Student: The target is an ATPase, with this sequence: MSQTIAAIGEQALLDGFRLAGVSVFASSTDEEIRRAWTALPAHTAVVILTPRSAHALAPVMADPRSPMTVVLP

The starting binder is a nanobody, numbered sequentially along its chain: QWQLVESGGGLVQAGGSLRLSCTASGFISEFVMVGWYRQTAGNEREWVAFIFRGGIIIYADSVKGRFTISRDNAKNTVYLQMNSLKPEDTAVYYCAAVRYYDEAALGYWGQGTPVTVSS

Predicted starting complex, target first:
Amino acid sequence: MSQTIAAIGEQALLDGFRLAGVSVFASSTDEEIRRAWTALPAHTAVVILTPRSAHALAPVMADPRSPMTVVLP
Amino acid sequence: QWQLVESGGGLVQAGGSLRLSCTASGFISEFVMVGWYRQTAGNEREWVAFIFRGGIIIYADSVKGRFTISRDNAKNTVYLQMNSLKPEDTAVYYCAAVRYYDEAALGYWGQGTPVTVSS
Repeated sequence: MSQTIAAIGEQALLDGFRLAGVSVFASSTDEEIRRAWTALPAHTAVVILTPRSAHALAPVMADPRSPMTVVLP
Repeated sequence: QWQLVESGGGLVQAGGSLRLSCTASGFISEFVMVGWYRQTAGNEREWVAFIFRGGIIIYADSVKGRFTISRDNAKNTVYLQMNSLKPEDTAVYYCAAVRYYDEAALGYWGQGTPVTVSS
């Protein structure tokens, strides 16, 4: 029903996104990052990734069924 | 410090148009995301449209084809052009942004601008 803007990565880098209404999945290890990715809501419009999270998820981001991603600098 | 100020809201008949503006006190090029949420009475805020760093733009399904988000870096302003307005678009519209500074994301909200679409 409602679309979600999600973020995955280190909490300290992502805390400000909660203020903007982004659903933050605080994750600090590759395993936590991958688990957060698989737990994303079906209607996720975009996923904001820290650089660490983008590296951990690189193999799956090319899938055309995957949500759009934005990697933080 | 950093502030967002919305303007352009008001009363409009269904089928009409409004253009909302969000002006930042700092350079909008420093935002990793900037855009709009809206809130109807008794409900949670829902996102409407956002521009992300790198030029990615997203729209909620309910507004695609009717609303257009844009930005003018020289004027430090983000716009939401709302066309073909419907009564269900009635809400308070909030500008929201995230700036990435010193390895932290800092979030900002405007105070909101009310939009009423009458039938």

Tutor: All structures and binding outcomes here are predicted from modeled complexes rather than measured.

Student: The first mutant combines F52N in the binder's CDR2 with Y100H and L106I in CDR3. How does it fare?

Tutor: It is less likely to bind than the starting design, by the model, so we keep the start. Neither has a reliable pose, so contacts cannot explain the drop. Trading two large aromatic side chains for smaller, more polar ones may remove useful packing surface, but no single replacement can be blamed.

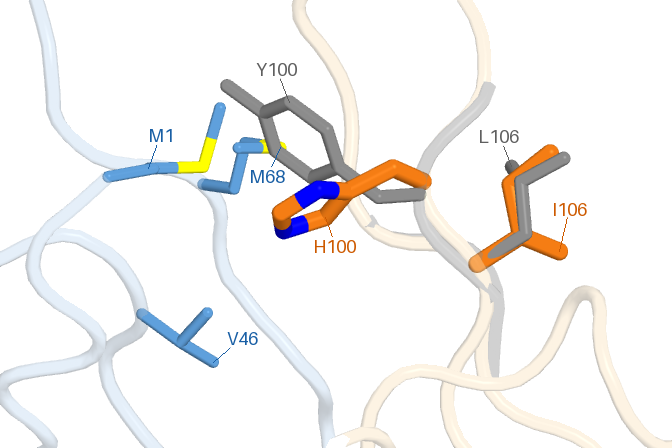
Y100H and L106I near target Met1, Val46 and Met68, with the old binder laid onto the new pose, old side chains gray, new ones orange and target residues blue. The close-ups each come from a single predicted structure, whose polar contacts are dashed; the text follows the consensus of the predictions, so the two can differ.

Student: What about V32L, in CDR1?

Tutor: The predicted chance of binding hardly moves, and Val32 stays. Leucine offers a longer hydrophobic side chain, but the model cannot place the binder with confidence either way.

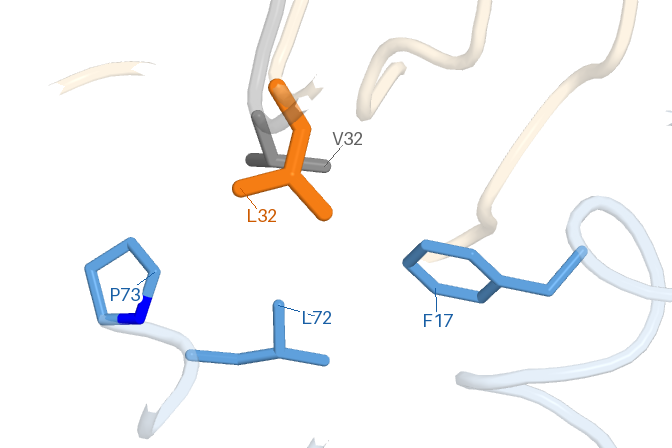
V32L with target Phe17, Leu72 and Pro73.

Student: And V98E, in CDR3?

Tutor: By the model, binding becomes less likely, so the replacement is dropped. There is no trustworthy pose to interpret. In general, though, a charged glutamate is costly to bury where a valine could sit comfortably.

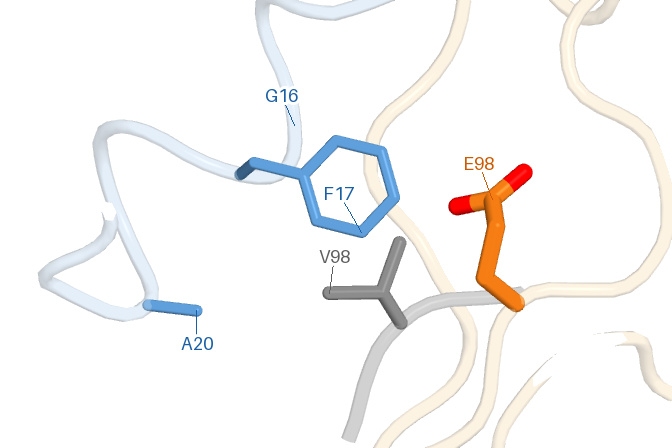
V98E beside target Gly16, Phe17 and Ala20.

Student: What does G107A do, further along CDR3?

Tutor: It makes the design far more likely to bind, by the model, and this becomes the best design so far. A well-defined pose appears where there was none, with the binder's Ala107 resting against Leu19 and Ala20 on a target helix. The added methyl group probably supplies a snug hydrophobic contact, and alanine may also steady the loop, being less flexible than glycine.

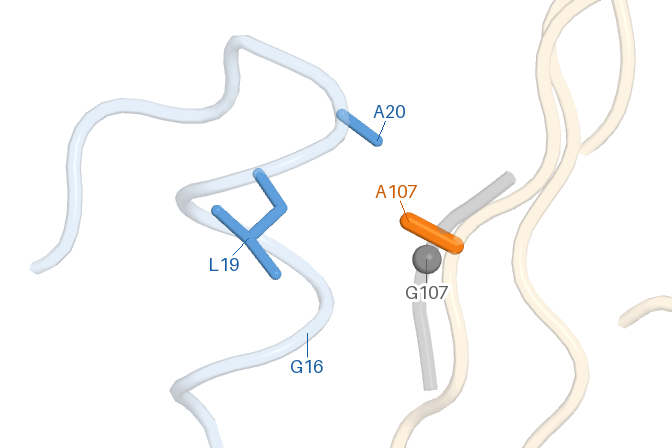
G107A with target Gly16, Leu19 and Ala20.

Student: On that background, what comes of I58V in CDR2 with A105S in CDR3?

Tutor: The model finds this mutant more likely to bind, and both replacements carry forward. The binder's Ala105 only lies against target Gly16 and Phe17. Ser105 keeps the Phe17 contact and hydrogen-bonds to the backbone of target Leu13 and Gly16, a job that suits a small hydroxyl. Val58 retains target Val46 but gives up isoleucine's contacts with Ile5 and Ala45. In the binder's framework, Tyr37 gains a hydrogen bond to the backbone of target Gly21, and Asp61 meets target Gln3. Serine's bonds are a tempting explanation, but neither replacement is tested alone.

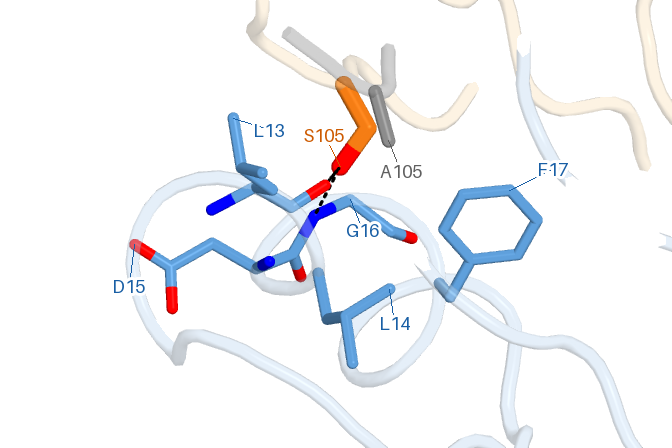
A105S alongside target Leu13 through Phe17.

Student: Suppose M33V in CDR1 comes with L106S and A107W in CDR3.

Tutor: Binding is far less likely by the model, and none is kept. In the best design so far, Met33 nestles against target Phe17 and Val22, Leu106 grazes Gly16, and Ala107 fits against Gly16, Leu19 and Ala20. The mutant has no dependable pose. Tryptophan is plausibly too large for alanine's place against the helix, although shortening Met33 could hurt too.

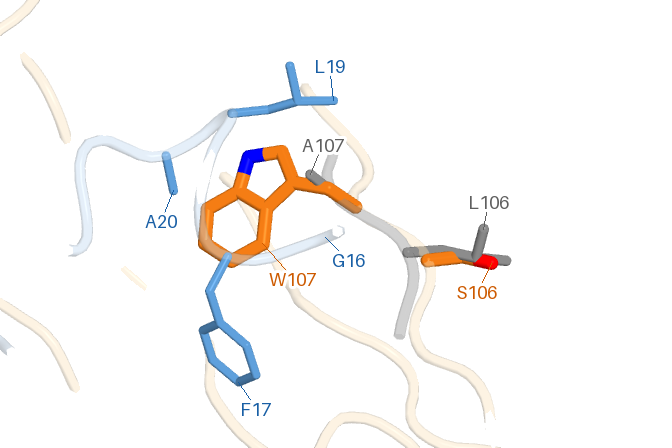
A107W and L106S with target Gly16, Phe17, Leu19 and Ala20.

Student: How about F52V together with S105M?

Tutor: This mutant is much less likely to bind, by the model, and is set aside. The binder's Phe52 covers Val46, Ile48 and Val70 on the target's strands, while Ser105 bonds to the helix backbone. With both replaced, the pose becomes uncertain. Valine offers less surface than a ring, and methionine is bulkier than serine and has no hydroxyl, so either could be responsible.

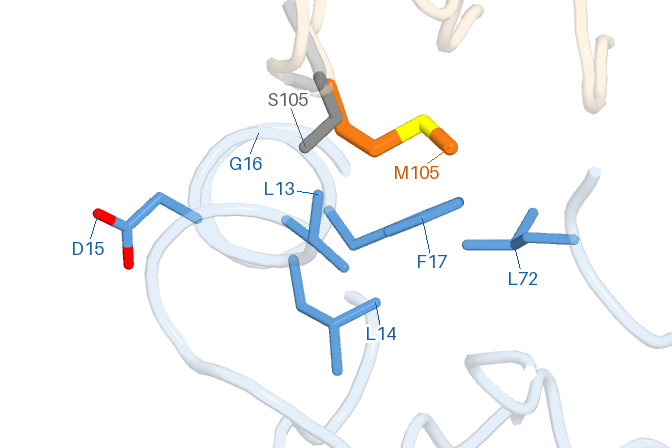
S105M with target Leu13 through Phe17, and Leu72.

Student: What happens with Y100I, E103G and L106S, all in CDR3?

Tutor: The modeled likelihood of binding is about the same, so the best design so far stands. The binder's Tyr100 contacts target Leu72 and Pro73, whereas Ile100 contacts Phe17 and Leu72, and binder Val32 picks up Pro73. That looks like an even hydrophobic trade. Binder positions 103 and 106 only skim the helix, before and after. Since L106S is tolerated here, it probably does not explain the earlier drop with M33V and A107W.

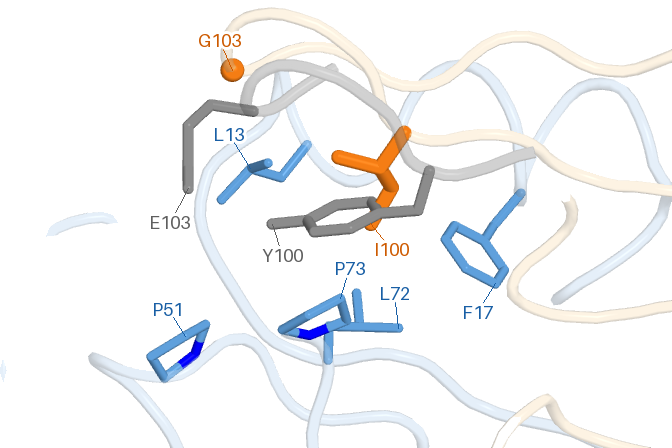
Y100I and E103G among target Leu13, Phe17, Pro51, Leu72 and Pro73.

Student: And E103G by itself?

Tutor: It is about as likely to bind, by the model, and is not adopted. The binder's Glu103 just brushes target Leu13, and glycine brushes Ala12 and Leu13. Binder Tyr100 gains a contact with Leu13, without evident benefit. The glutamate side chain seems to contribute little.

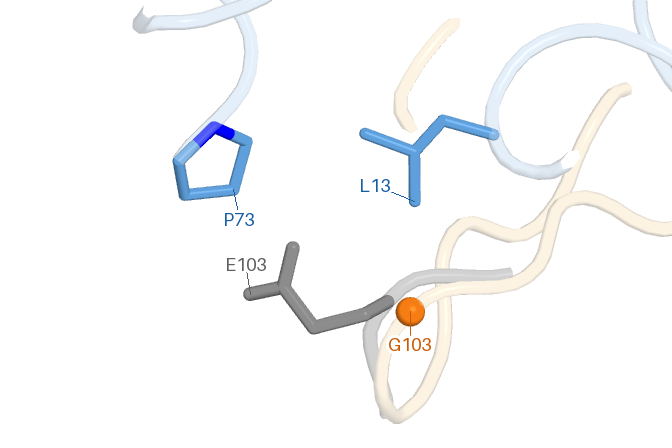
E103G near target Leu13 and Pro73.

Student: What does V32T do?

Tutor: It leaves the prediction essentially level, so valine remains. The binder's Val32 touches target Phe17 and Leu72, while threonine, similar in shape but more polar, keeps only Phe17. Binder Ile56 also loses its contact with target Val70. Apparently the interface can absorb these losses.

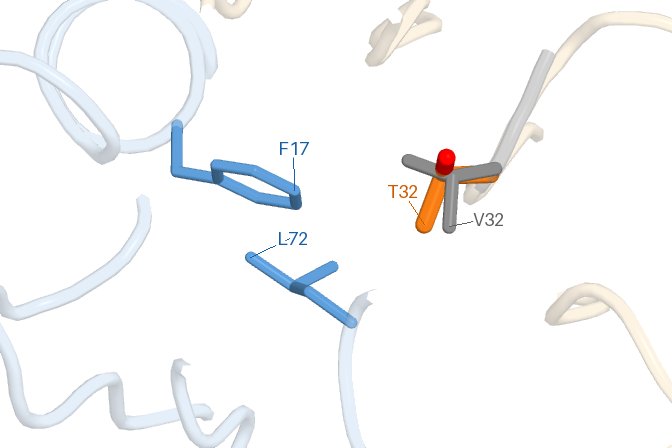
V32T beside target Phe17 and Leu72.

Student: How does V98G turn out?

Tutor: Far less likely to bind, says the model, so Val98 stays. That binder residue sits against target Gly16 and Phe17, and with glycine no convincing pose remains. Removing the side chain probably leaves a gap and loosens the loop. Together with V98E, this suggests the position needs some nonpolar bulk.

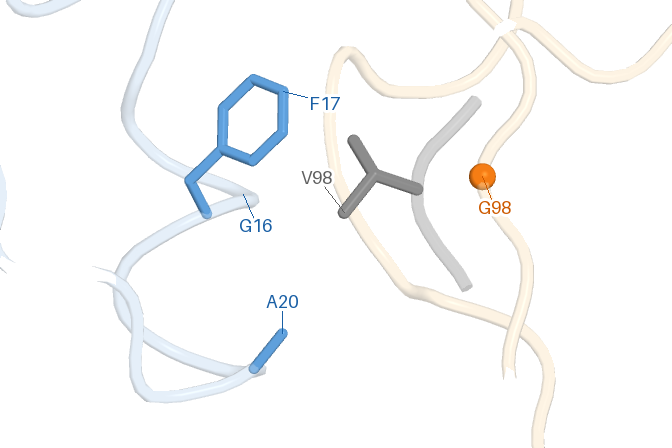
V98G with target Gly16, Phe17 and Ala20.

Student: What about R53T, in CDR2?

Tutor: By the model it is more likely to bind, and it becomes the best design so far. The binder's Arg53 only grazes target Pro73, and Thr53 only grazes Val70, so their own contacts do not explain the gain. Neighboring Phe52 does newly reach target Ile5. Perhaps removing a long, charged side chain lets CDR2 settle better on the hydrophobic strands.

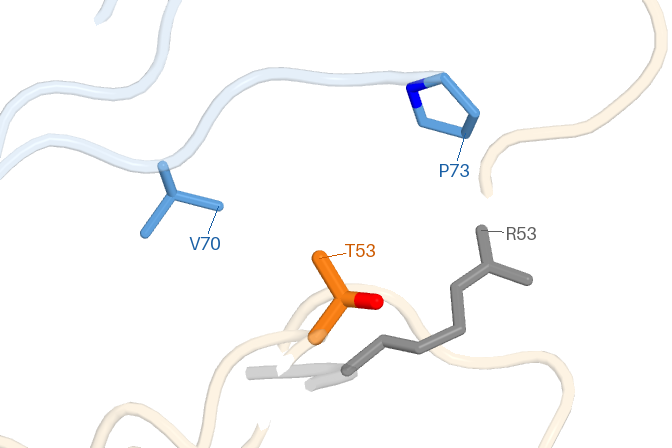
R53T near target Val70 and Pro73.

Student: With Thr53 in place, what does E103G do?

Tutor: The predicted chance of binding is little changed, and Glu103 is retained. Here glutamate lies against target Leu13, a contact that fades with glycine, while binder Ser105 gains a hydrogen bond to the backbone of target Asp15. These shifts may cancel, or both may be minor.

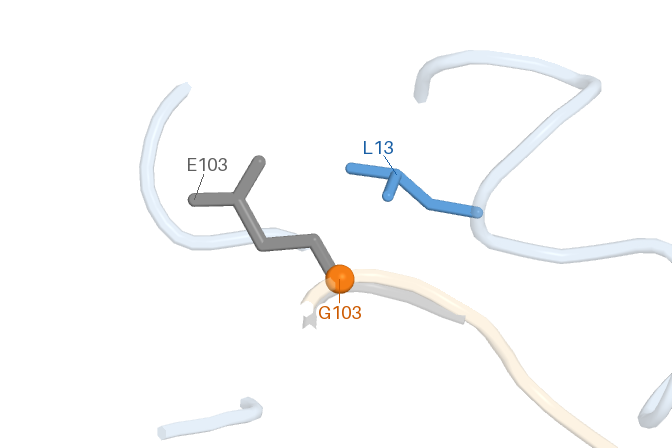
E103G beside target Leu13.

Student: And I56T in CDR2, paired with A104Y in CDR3?

Tutor: The model sees no real difference, so this mutant is not carried forward. The binder's Thr56 contacts target Met68 and Val70 just as isoleucine does, perhaps because both are branched and carry a methyl group. Ala104 skims target Leu13, and the much larger tyrosine still only skims Ala12 and Leu13. Elsewhere, binder Tyr100 gains target Phe17, while binder Phe52 loses target Ile5.

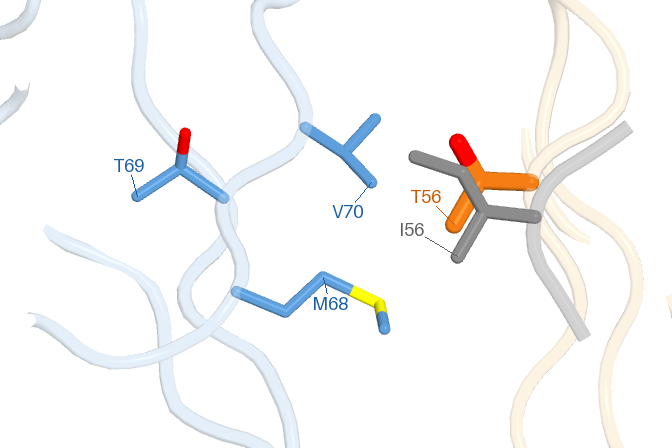
I56T with target Met68, Thr69 and Val70.

Student: What follows from M33W with S105F?

Tutor: Binding becomes far less likely in the model, and both are discarded. The binder's Met33 fits against target Phe17 and Val22, and Ser105 bonds to the backbone of target Leu13 and Gly16, but the mutant cannot be placed reliably. Large rings may crowd both sites. Both mutants that put bulk at 105 fare very poorly, though each carries another replacement.

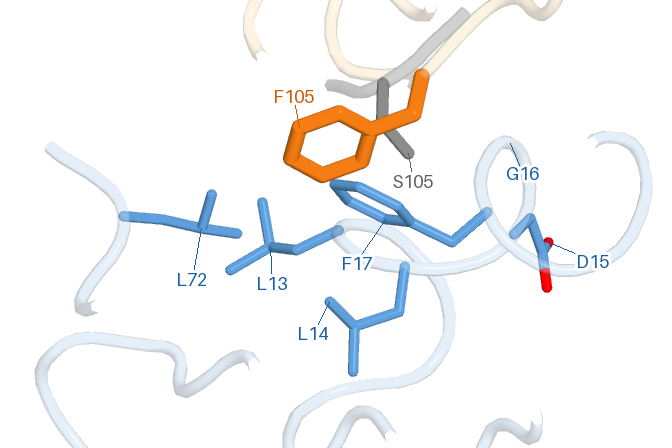
S105F with target Leu13 through Phe17, and Leu72.

Student: How does Y100D fare?

Tutor: It is less likely to bind, by the model, so tyrosine stays. The binder's Tyr100 rests on target Leu72 and Pro73, whereas aspartate scarcely reaches Pro73. Binder Val32 picks up that proline, evidently without making up the loss. Since the mutant with isoleucine holds level and the one with histidine declines, hydrophobic surface may matter more here than a ring, although both include other replacements.

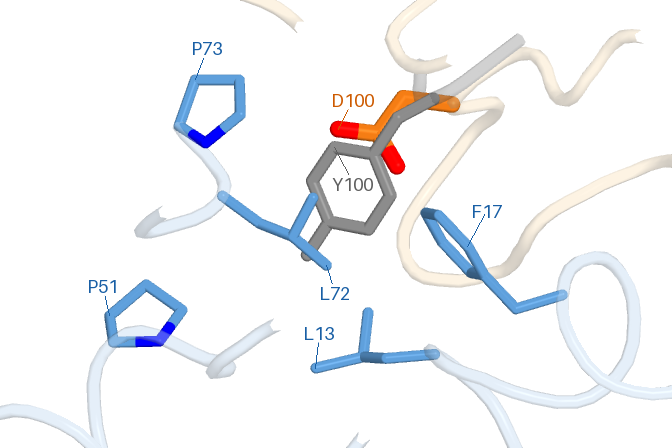
Y100D among target Leu13, Phe17, Pro51, Leu72 and Pro73.

Student: What about V32L in CDR1, with D102Y and A104Y in CDR3?

Tutor: The model rates this mutant more likely to bind, and all three are kept. The binder's Leu32 holds valine's contacts with target Phe17 and Leu72 and extends to Pro73. Tyr104 leans on target Ala12, where alanine only brushes Leu13. Position 102 makes no consistent contact as either residue. Binder Tyr100 and Ser105 gain hydrogen bonds to the backbone of target Pro73 and Ala12, respectively, while giving up contacts with Leu72 and Phe17, and binder Ile56 loses target Met68. V32L and A104Y each appear in earlier mutants with level outcomes, so the gain could come from the combination, the changed background or an indirect effect of D102Y.

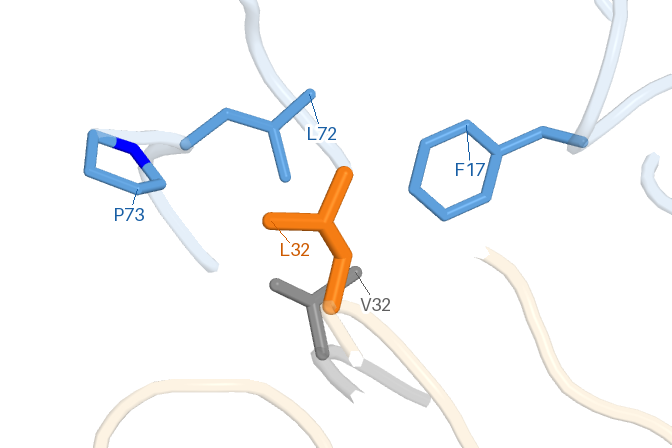
V32L with target Phe17, Leu72 and Pro73.

Student: Which design is best overall?

Tutor: The one just described, carrying V32L, R53T, I58V, D102Y, A104Y, A105S and G107A. By the model it is far more likely to bind than the start, and its interface is predicted with confidence. Its sequence is: QWQLVESGGGLVQAGGSLRLSCTASGFISEFLMVGWYRQTAGNEREWVAFIFTGGIIVYADSVKGRFTISRDNAKNTVYLQMNSLKPEDTAVYYCAAVRYYYEYSLAYWGQGTPVTVSS

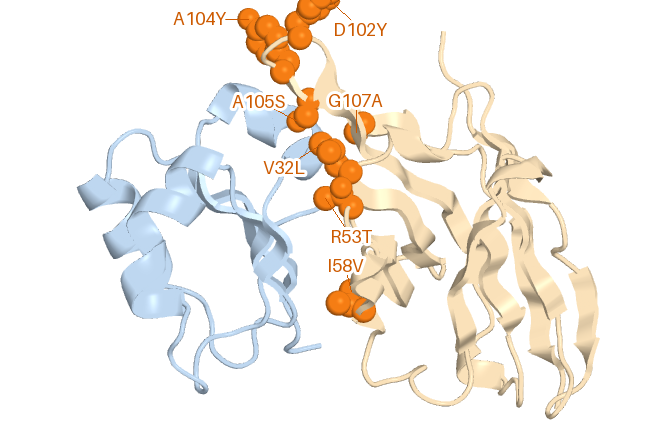
The whole final complex, with the target pale blue, the binder pale orange and side chains that differ from the start as orange spheres.

Student: So what does this target want from a binder?

Tutor: The predictions favor a close fit of small CDR3 residues against the target helix from Ala12 to Ala20. That means alanine at 107, the clearest single gain, serine at 105 for hydrogen bonds to the helix backbone, and nonpolar valine at 98.

Around these, they favor hydrophobic cover. The binder's Leu32, Met33 and Tyr100 gather around target Phe17, Val22, Leu72 and Pro73. Its Trp47, Phe50, Phe52, Ile56 and Val58 cover the target's strands at Ile5, Val46, Ile48 and Val70. Framework Tyr37, Asp61 and Trp109 add hydrogen bonds, though no replacement tests them. Binder positions 103 and 106 appear tolerant, and threonine is preferred to arginine at 53.

The predictions argue against glycine at 98 or 107 and negative charge at 98 or 100. Less certainly, because those replacements come in combination, they also disfavor bulky side chains at 105 or 107, giving up the Phe52 ring, and swapping Met33 for something shorter or much larger.